# Side-chain chemistry at a helical site on replication factor C subunit 4

A surface that mixes hydrophobic side chains with charged groups and exposed backbone poses a chemical problem: a binder has to cover the nonpolar parts while paying for the water it strips from the polar ones. The site examined here, on eukaryotic replication factor C subunit 4, was of this kind, and the binder was a helical miniprotein of 91 residues. All structures and binding effects described below were calculated, and none was measured.

Target sequence: MSNAVSSSVFGEKNNSVAYELPWVEKYRPIVLDDIVGNEETIDRLKVIAKEGNMPHLVISGMPGIGKTTSILCLAHALLGPAYKEGVLELNASDERGIDVVRNRIKAFAQKKVILPPGRHKIIILDEADSMTAGAQQALRRTMEIYSNTTRFALACNQSNKIIEPIQSRCAILRYSRLTDQQVLQRLLNICKAEKVNYTDDGLAALIMTAEGDMRQAVNNLQSTVAGFGLVNGENVFRVADQPSPVAIHAMLTACQSGNIDVALEKLQGIWDLGFSAVDIVTNMFRVVKTMDSIPEFSRLEMLKEIGQTHMIILEGVQTLLQLSGLVCRLAKSQMKPESFII

Starting binder sequence: NKKLKKKVRELFRFYKKKLKKSLKKNDSKSSDIVNFYLVSLFSEILNALSKDFDKEDIKKLDKAFQKFLKRFRKDPKSFSEFIKFLEKLLN

Here is the predicted structure of the unmutated complex.
């Protein structure tokens, strides 16, 4: 946790109201044992922490699943009191340009820092897969020059976008999407600590909208508490800027009743709230999967129609009319065929 | 584009017969069936046009089609005039 320090010379908190950290930062684990999920990968980091000789790392996985947090925990274990001076965290997609990022890497690698025996300075480079192959080749040379004093942790979404000369010099750590139970565990711990008022459907909404991204789940929790106080499904979906599953369910229920006019009215209501065609069709996927009252064969046919429309929307036809057509086709499957022959 | 115009004519011919027959029935289910055919016609036309038009033009056409659908629900007789207009344009 960063102590919010005013411009005063002293870091004591008695003289000013400390600014609260975002909950993502406030509840960020400091020790490897407190990290939720990716147990095999975390166990490998614990071995590195015990041995003390950190290799260069490539850490791959979806955003918000604890990649950077786990490396910061490792750095705490390796560097102890020297952590603050021995770690540099950068983003490879810095808008100021890759040359700025490379210059900061070079300056930090040349900086003399007193470290425990056998330890190295640690550079964390986020979004490393955003770099061109040429930029990565320049990075590789920098990594080689300073390898005796400095070790790199390259975070990426897709390790195959990191050039082979870098990969061959790194240990590759793969991170998986978090399970709903893992996300729930973290959210409940935060709710207890912050005395949050929540409902079961509110927690379910946070898990659903996060899609295994813990950072997003925690940020949406905090935003919902700050904006509404009560964490229920409605308030979460308003914060997450996603259509309500209740509204989607009502639209799909009208389709199952063969009521095209009603289904189109429900669709229009969702559209008027400003949701994108992609968000609406994606949430139709999710809701259909949960509608156990629909026979499995019909449910699979609905998912096929939704998927075909989703492809058209991804190809660029992101219009209400495409969603209107989808709604009509879903409703048609529940209407008497002879009504359409004439 | 001749290929595009031909596809639009084929879509119109396919749905025209179904729409005219559905409008004659005048029962509660006929409204749903007319909406189905009209929405289907417009969505297929828009999808066919999407390859040759930029995203802003597609958005404008989507809004125009949606405005017509809303007007039709308030005044179903406007559909007959729209069909006649389209027949003149496609000839």
């Amino acid at each position: 946790m960063s102590n919010a320090v005013s411009s005063s010379v002293f870091g004591e908190k008695n003289n000013s109201v400390a600014y609260e950290l975002p909950w993502v930062e406030k509840y960020r684990p400091i020790v490897l044992d407190d990290i939720v999920g990716n147990e095999e990968t975390i166990d490998r980091l614990k071995v590195i922490a015990k041995e003390g000789n950190m290799p260069h790392l490539v850490i791959s996985g979806m955003p918000g699943i604890g990649k950077t947090t786990s490396i910061l925990c490792l750095a705490h274990a390796l560097l102890g009191p020297a952590y603050k001076e021995g770690v540099l965290e950068l983003n490879a997609s810095d808008e100021r340009g890759i040359d700025v990022v490379r210059n900061r890497i070079k300056a930090f690698a040349q900086k003399k820092v007193i470290l425990p025996p056998g330890r190295h300075k640690i550079i964390i480079l986020d979004e490393a897969d955003s770099m061109t192959a040429g930029a990565q080749q320049a990075l590789r040379r920098t990594m080689e020059i300073y390898s005796n004093t400095t070790r790199f942790a390259l975070a990426c979404n897709q390790s195959n976008k990191i050039i082979e000369p870098i990969q061959s010099r790194c240990a590759i750590l793969r991170y998986s999407r978090l399970t709903d139970q893992q996300v729930l565990q973290r959210l409940l711990n935060i709710c207890k600590a912050e005395k949050v008022n929540y409902t079961d459907d509110g927690l379910a909404a946070l898990i659903m909208t996060a899609e295994g991204d813990m950072r997003q789940a925690v940020n949406n929790l905090q935003s919902t508490v700050a904006g509404f106080g009560l964490v229920n499904g409605e308030n979460v979906f308003r914060v997450a800027d996603q259509p309500s599953p209740v509204a989607i369910h009502a639209m799909l229920t009208a389709c199952q009743s063969g009521n095209i006019d009603v289904a189109l009215e429900k669709l229009q209501g969702i559209w008027d709230l400003g949701f994108s065609a992609v968000d609406i069709v994606t949430n139709m996927f999710r809701v259909v999967k949960t509608m156990d009252s629909i026979p499995e064969f019909s449910r699979l046919e609905m998912l096929k129609e939704i998927g075909q429309t989703h492809m058209i929307i991804l190809e660029g036809v992101q219009t209400l009319l495409q969603l209107s057509g989808l709604v009509c086709r879903l409703a048609k499957s529940q209407m008497k065929p002879e009504s359409f022959i004439i | 584009n001749k290929k595009l115009k031909k596809k639009v004519r084929e879509l119109f011919r396919f749905y025209k017969k179904k729409l005219k027959k559905s409008l004659k029935k005048n029962d509660s289910k006929s409204s749903d069936i007319v909406n189905f055919y009209l929405v289907s016609l417009f969505s297929e036309i828009l999808n066919a046009l999407s390859k040759d038009f930029d995203k802003e033009d597609i958005k404008k056409l989507d809004k125009a089609f949606q405005k017509f659908l809303k007007r039709f629900r308030k005044d179903p007789k406007s559909f007959s005039e729209f069909i006649k207009f389209l027949e003149k344009l496609l000839n």

The binder engaged the site mainly through its second and third helices. Helix 2 ran from the target's I260, D261 and F340 past C328 to L321, while helix 3 lay against target residues T319 to S324. Each mutant was made from the current lead, initially the starting design, and compared with it.

## Helix 3 and the middle of helix 2

Mutation of K to R at binder position 70 left predicted affinity about the same. Both side chains only grazed the target's Q268 from helix 3, so one long cation replaced another at the margin of the site. The starting design remained the lead.

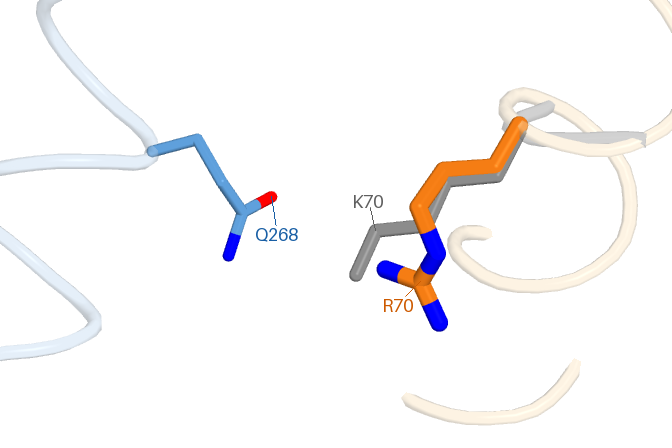
K to R at position 70 beside target Q268, with the old side chain in gray, the new one in orange and target residues in blue. Only one of the repeated predictions is pictured each time, with dashes for its possible hydrogen bonds; the text counts only contacts that most of the models share.

Q to D at position 66, one turn away, was strongly disfavored by the calculation. The glutamine had rested against target L320 and hydrogen-bonded to S324, whereas aspartate only skimmed L320 and Q268. It was probably too short to keep the bond, and its charge would be poorly solvated beside a leucine.

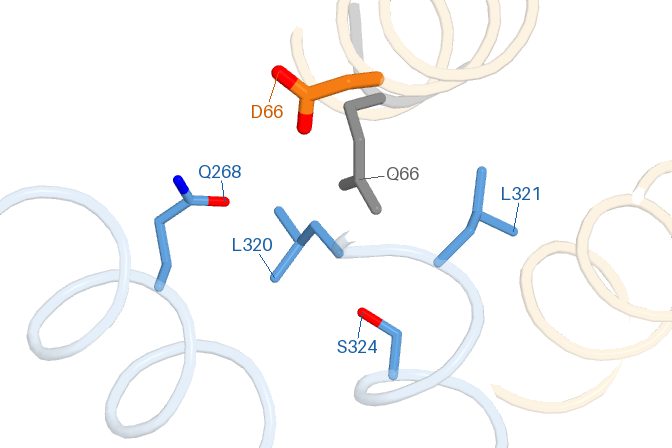
Q to D at position 66, with target Q268, L320, L321 and S324.

With F to W at position 36, in helix 2, predicted affinity was much lower. The phenylalanine had sat among target I260, C328, R329, K332 and F340. Tryptophan kept most of these neighbors, but binder I33 lost F340, while helix 3 gained contact with target V317. The larger ring may have shifted the binder's seating.

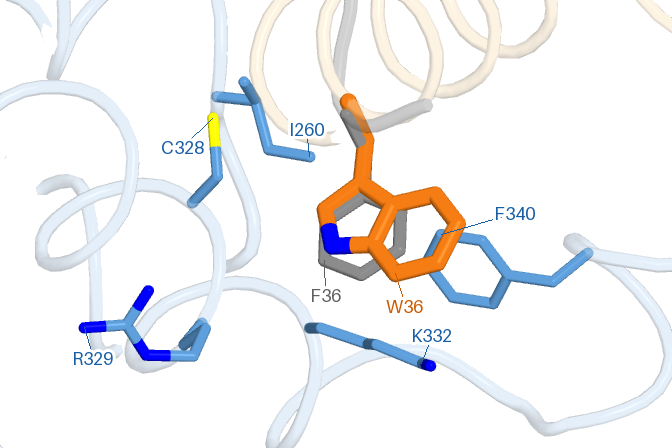
F to W at position 36, with target I260, C328, R329, K332 and F340.

A mutant combining S to F at position 50, D to K at position 62 and L to A at position 69 was far less likely to bind, by the model, and no reliable complex emerged. S50 and L69 had been peripheral, whereas D62 had hydrogen-bonded to the backbone of target L320 and L321. Lysine cannot accept such bonds, which offered a plausible cause, although the mutations were not separated.

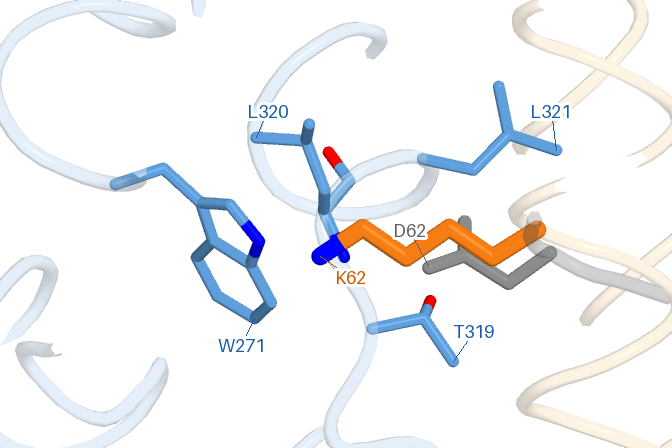
D to K at position 62, with the mutant superposed on the earlier design's pose near target W271, T319, L320 and L321.

The calculation strongly disfavored F to L at position 36. Leucine reached target I260 and K332 but left C328, R329 and F340. Binder Y37 also lost its packing on F340, and D32 its hydrogen bond to the I260 backbone. Together with the tryptophan result, this suggested a pocket closely matched to a phenyl ring.

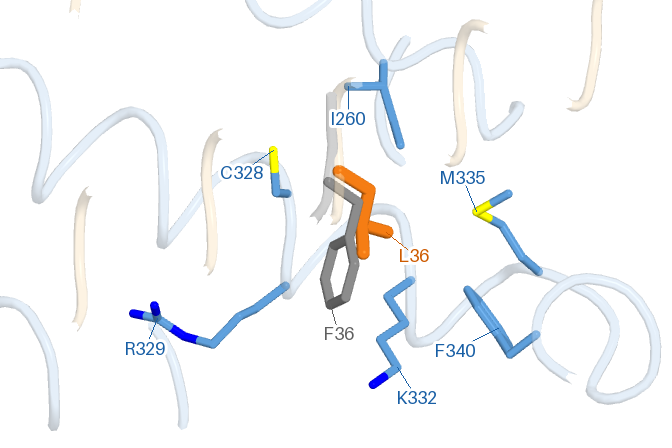
F to L at position 36, with target I260, C328, R329, K332, M335 and F340.

## Helix 2 and its neighbors around I260 and L321

D to T at position 32, F to W at position 36 and S to G at position 50 together gave a much lower predicted affinity. D32 had hydrogen-bonded to the backbone of target I260 and D261; threonine bonded to D261 but gave up that backbone pairing. W36 gained a bond to the C328 backbone, and position 50 stayed marginal. Since tryptophan had been costly alone, the other mutations could not be judged.

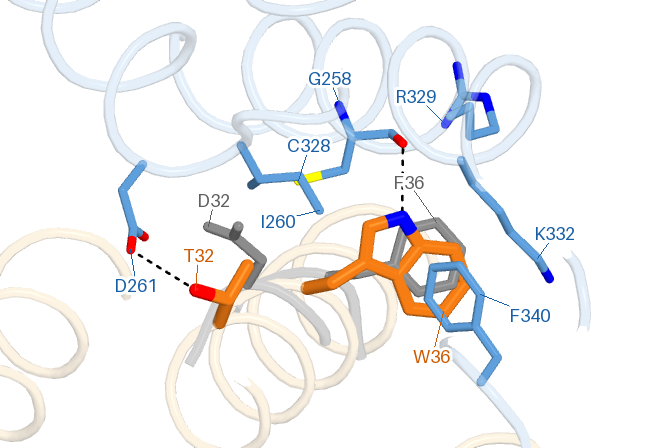
F to W at position 36 and D to T at position 32, with target residues including I260, D261, C328 and F340.

The mutant carrying D to F at position 32, Q to H at position 66 and F to L at position 79 was heavily disfavored. F32 lay against target I260, M335 and F340 but could not supply the backbone hydrogen bonds. H66 touched L320 and L321 without bonding to S324, and position 79, in helix 4, stayed off the target. The added nonpolar contact apparently failed to repay the lost polar ones.

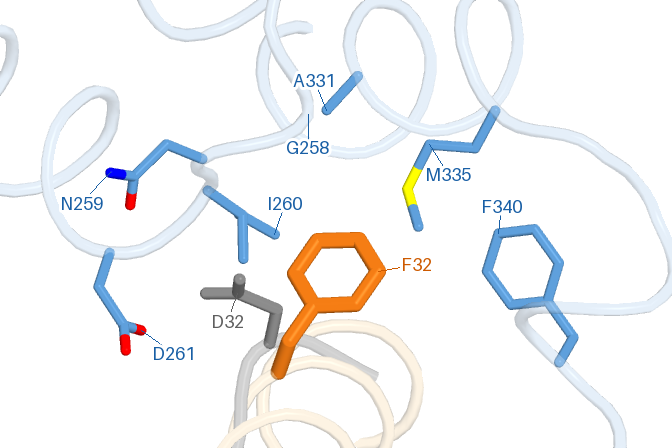
D to F at position 32, with target residues including I260, D261, M335 and F340.

Binding was far less likely, by the model, after L to S at position 46, S to D at position 50 and R to Q at position 73. The complex could not be placed with confidence. L46 had covered target T319 and L321, while the other positions had only brushed V317 and L264. Loss of that hydrophobic cover was a reasonable but untested explanation.

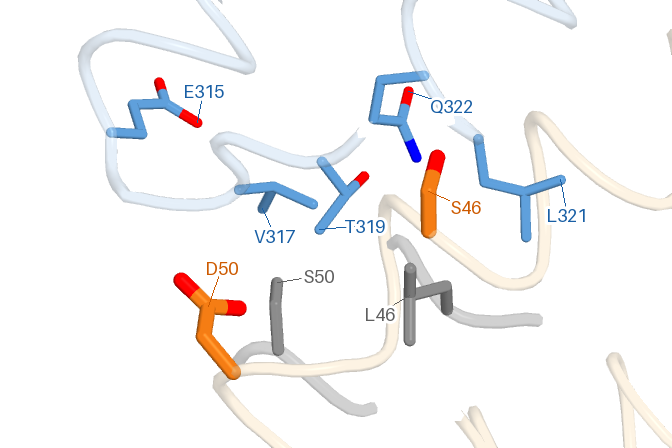
L to S at position 46 and S to D at position 50, superposed on the earlier design's pose near target E315, V317, T319, L321 and Q322.

N to L at position 35, S to E at position 43 and Q to H at position 66 were jointly favored by the calculation. L35 exchanged a hydrogen bond to target D261 for packing against I260, D261 and L264. S43 had touched L321 and made a backbone hydrogen bond with Q322; glutamate instead formed a salt bridge with R329. H66 lay against L320 and L321 and this time kept the bond to S324. Helix 3 also met V317, while binder S31 lost its bond to D261. Broader packing and charge pairing may both have helped, but no mutation could be credited individually. All three were carried into the new lead.

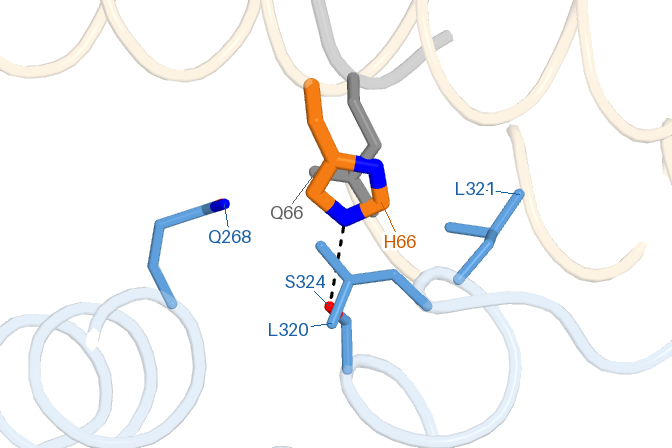
Q to H at position 66, with target Q268, L320, L321 and S324.

## The polar rim and the periphery

Predicted affinity was higher with S to K at position 31. In the current lead, this serine near the start of helix 2 had no persistent partner. Lysine reached along target D261 and formed a salt bridge with it, which probably accounted for the gain, even though binder K18 and K21 lost contact with I342. This mutant became the lead.

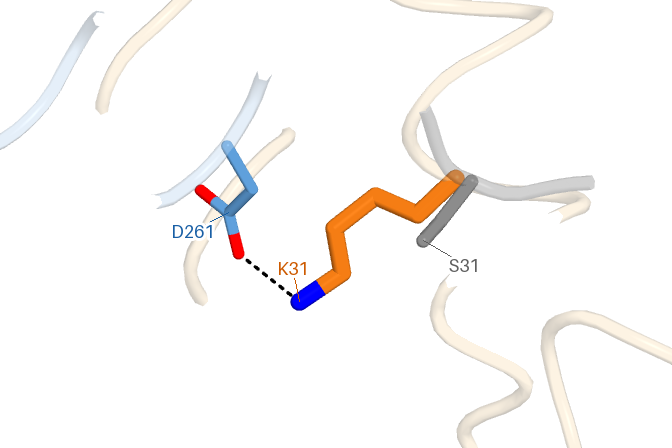
S to K at position 31, with target D261.

Combining D to Y at position 32, Y to F at position 37 and E to L at position 81 lowered predicted affinity. Y32 spread across target G258 to D261 and bonded to N259, but the backbone bonds to I260 and D261 were gone. F37 still touched F340 and I342, yet lacked the hydroxyl that had bonded to the F340 backbone. Position 81 was away from the interface. Either loss of hydrogen bonding could have contributed.

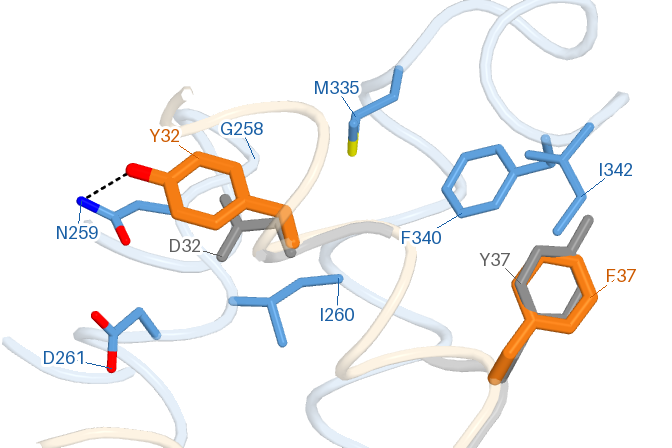
D to Y at position 32 and Y to F at position 37, with target residues including N259, I260, D261, F340 and I342.

The calculation was essentially indifferent to E to D at position 10, F to N at position 14 and E to Q at position 43. In helix 1, position 10 had no lasting contact, and position 14 lost its packing on target I342. Q43 stayed against L321 and replaced the salt bridge with hydrogen bonds to Q322 and R329, suggesting that a neutral polar group could serve here. The lead was unchanged.

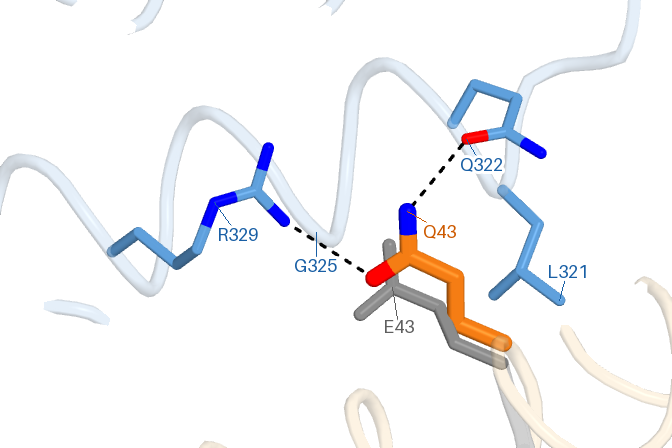
E to Q at position 43, with target L321, Q322, G325 and R329.

I to L at position 33, L to V at position 35 and R to N at position 73 made binding much less likely, by the model. L33 kept target S339 and F340, but the shorter V35 retained only I260. In the current lead, R73 had paired with D261 and rested on E265, whereas asparagine scarcely reached D261. Binder D32 also lost its backbone bonds. The combined loosening around I260 and D261 was the likely cause.

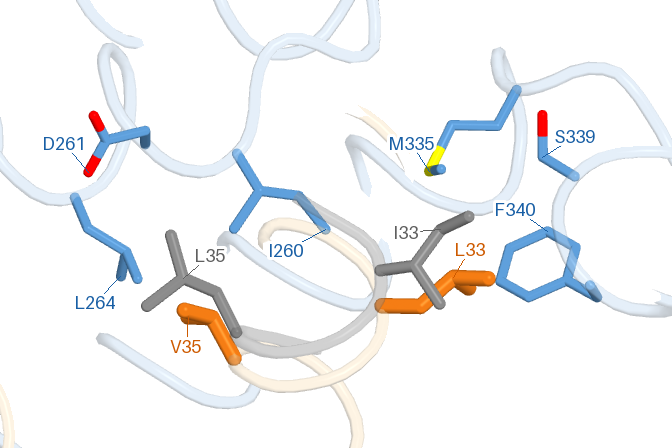
L to V at position 35 and I to L at position 33, with target I260, D261, L264, M335, S339 and F340.

F to L at position 82 was neither favored nor disfavored. This helix 4 position made no sustained target contact with either side chain, and the mutation was not retained.

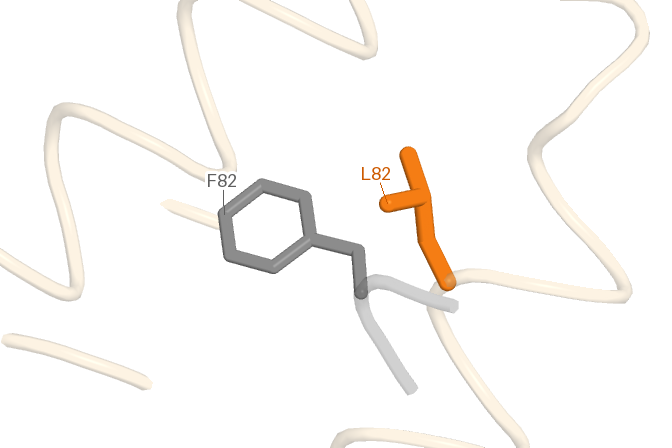
F to L at position 82, with no target residue near enough to be drawn.

Repeating K to R at position 70, now in the current lead, again left predicted affinity about level. Arginine rested on target Q268, which lysine had not steadily reached, but this peripheral contact brought no evident benefit, and lysine was kept.

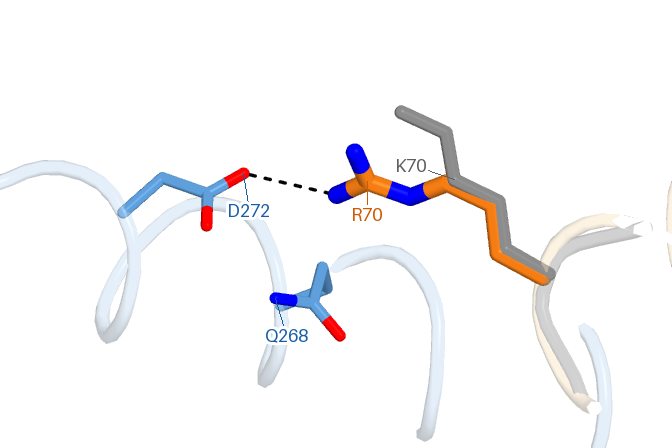
K to R at position 70, with target Q268 and D272.

## The interface as a whole

The best design carried S to K at position 31, N to L at position 35, S to E at position 43 and Q to H at position 66. Its interface was modelled with confidence, and its predicted affinity was higher than that of the starting design.

Final binder sequence: NKKLKKKVRELFRFYKKKLKKSLKKNDSKSKDIVLFYLVSLFEEILNALSKDFDKEDIKKLDKAFHKFLKRFRKDPKSFSEFIKFLEKLLN

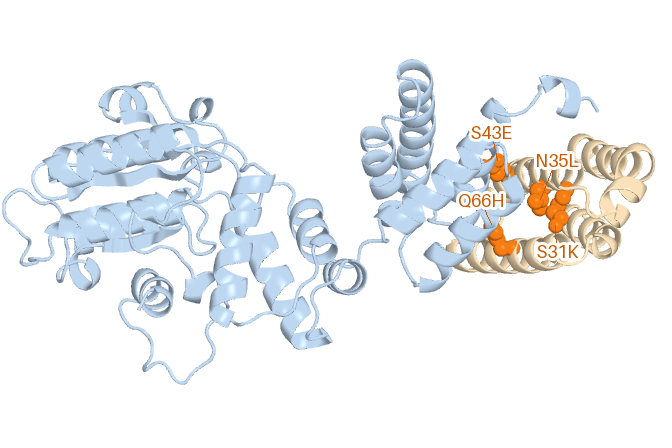
The final complex, with the target in pale blue, the binder in pale orange and side chains that differ from the start as orange spheres.

The predictions favored a hydrophobic core with phenylalanine at binder position 36, among target I260, C328 and F340, and leucine at position 35, reaching L264. Binder F42, L46 and F65 covered target L321. Around this core, the favored designs kept hydrogen bonds to the target backbone through D32, Y37 and D62, although the evidence for these, as for L35 and L46, came from combined mutations. The predictions also favored positive charge near target D261, shown most directly by K31 and supported by R73. A long polar side chain, E or Q, suited position 43 beside R329, and H or Q at position 66 could both cover L320 and bond to S324.

The calculations argued against tryptophan or leucine at position 36 and aspartate at position 66. Less directly, they discouraged shortening the side chains at positions 35, 46 and 73, or trading backbone hydrogen bonds for bulk. Conservative changes at positions 70 and 82 made little predicted difference.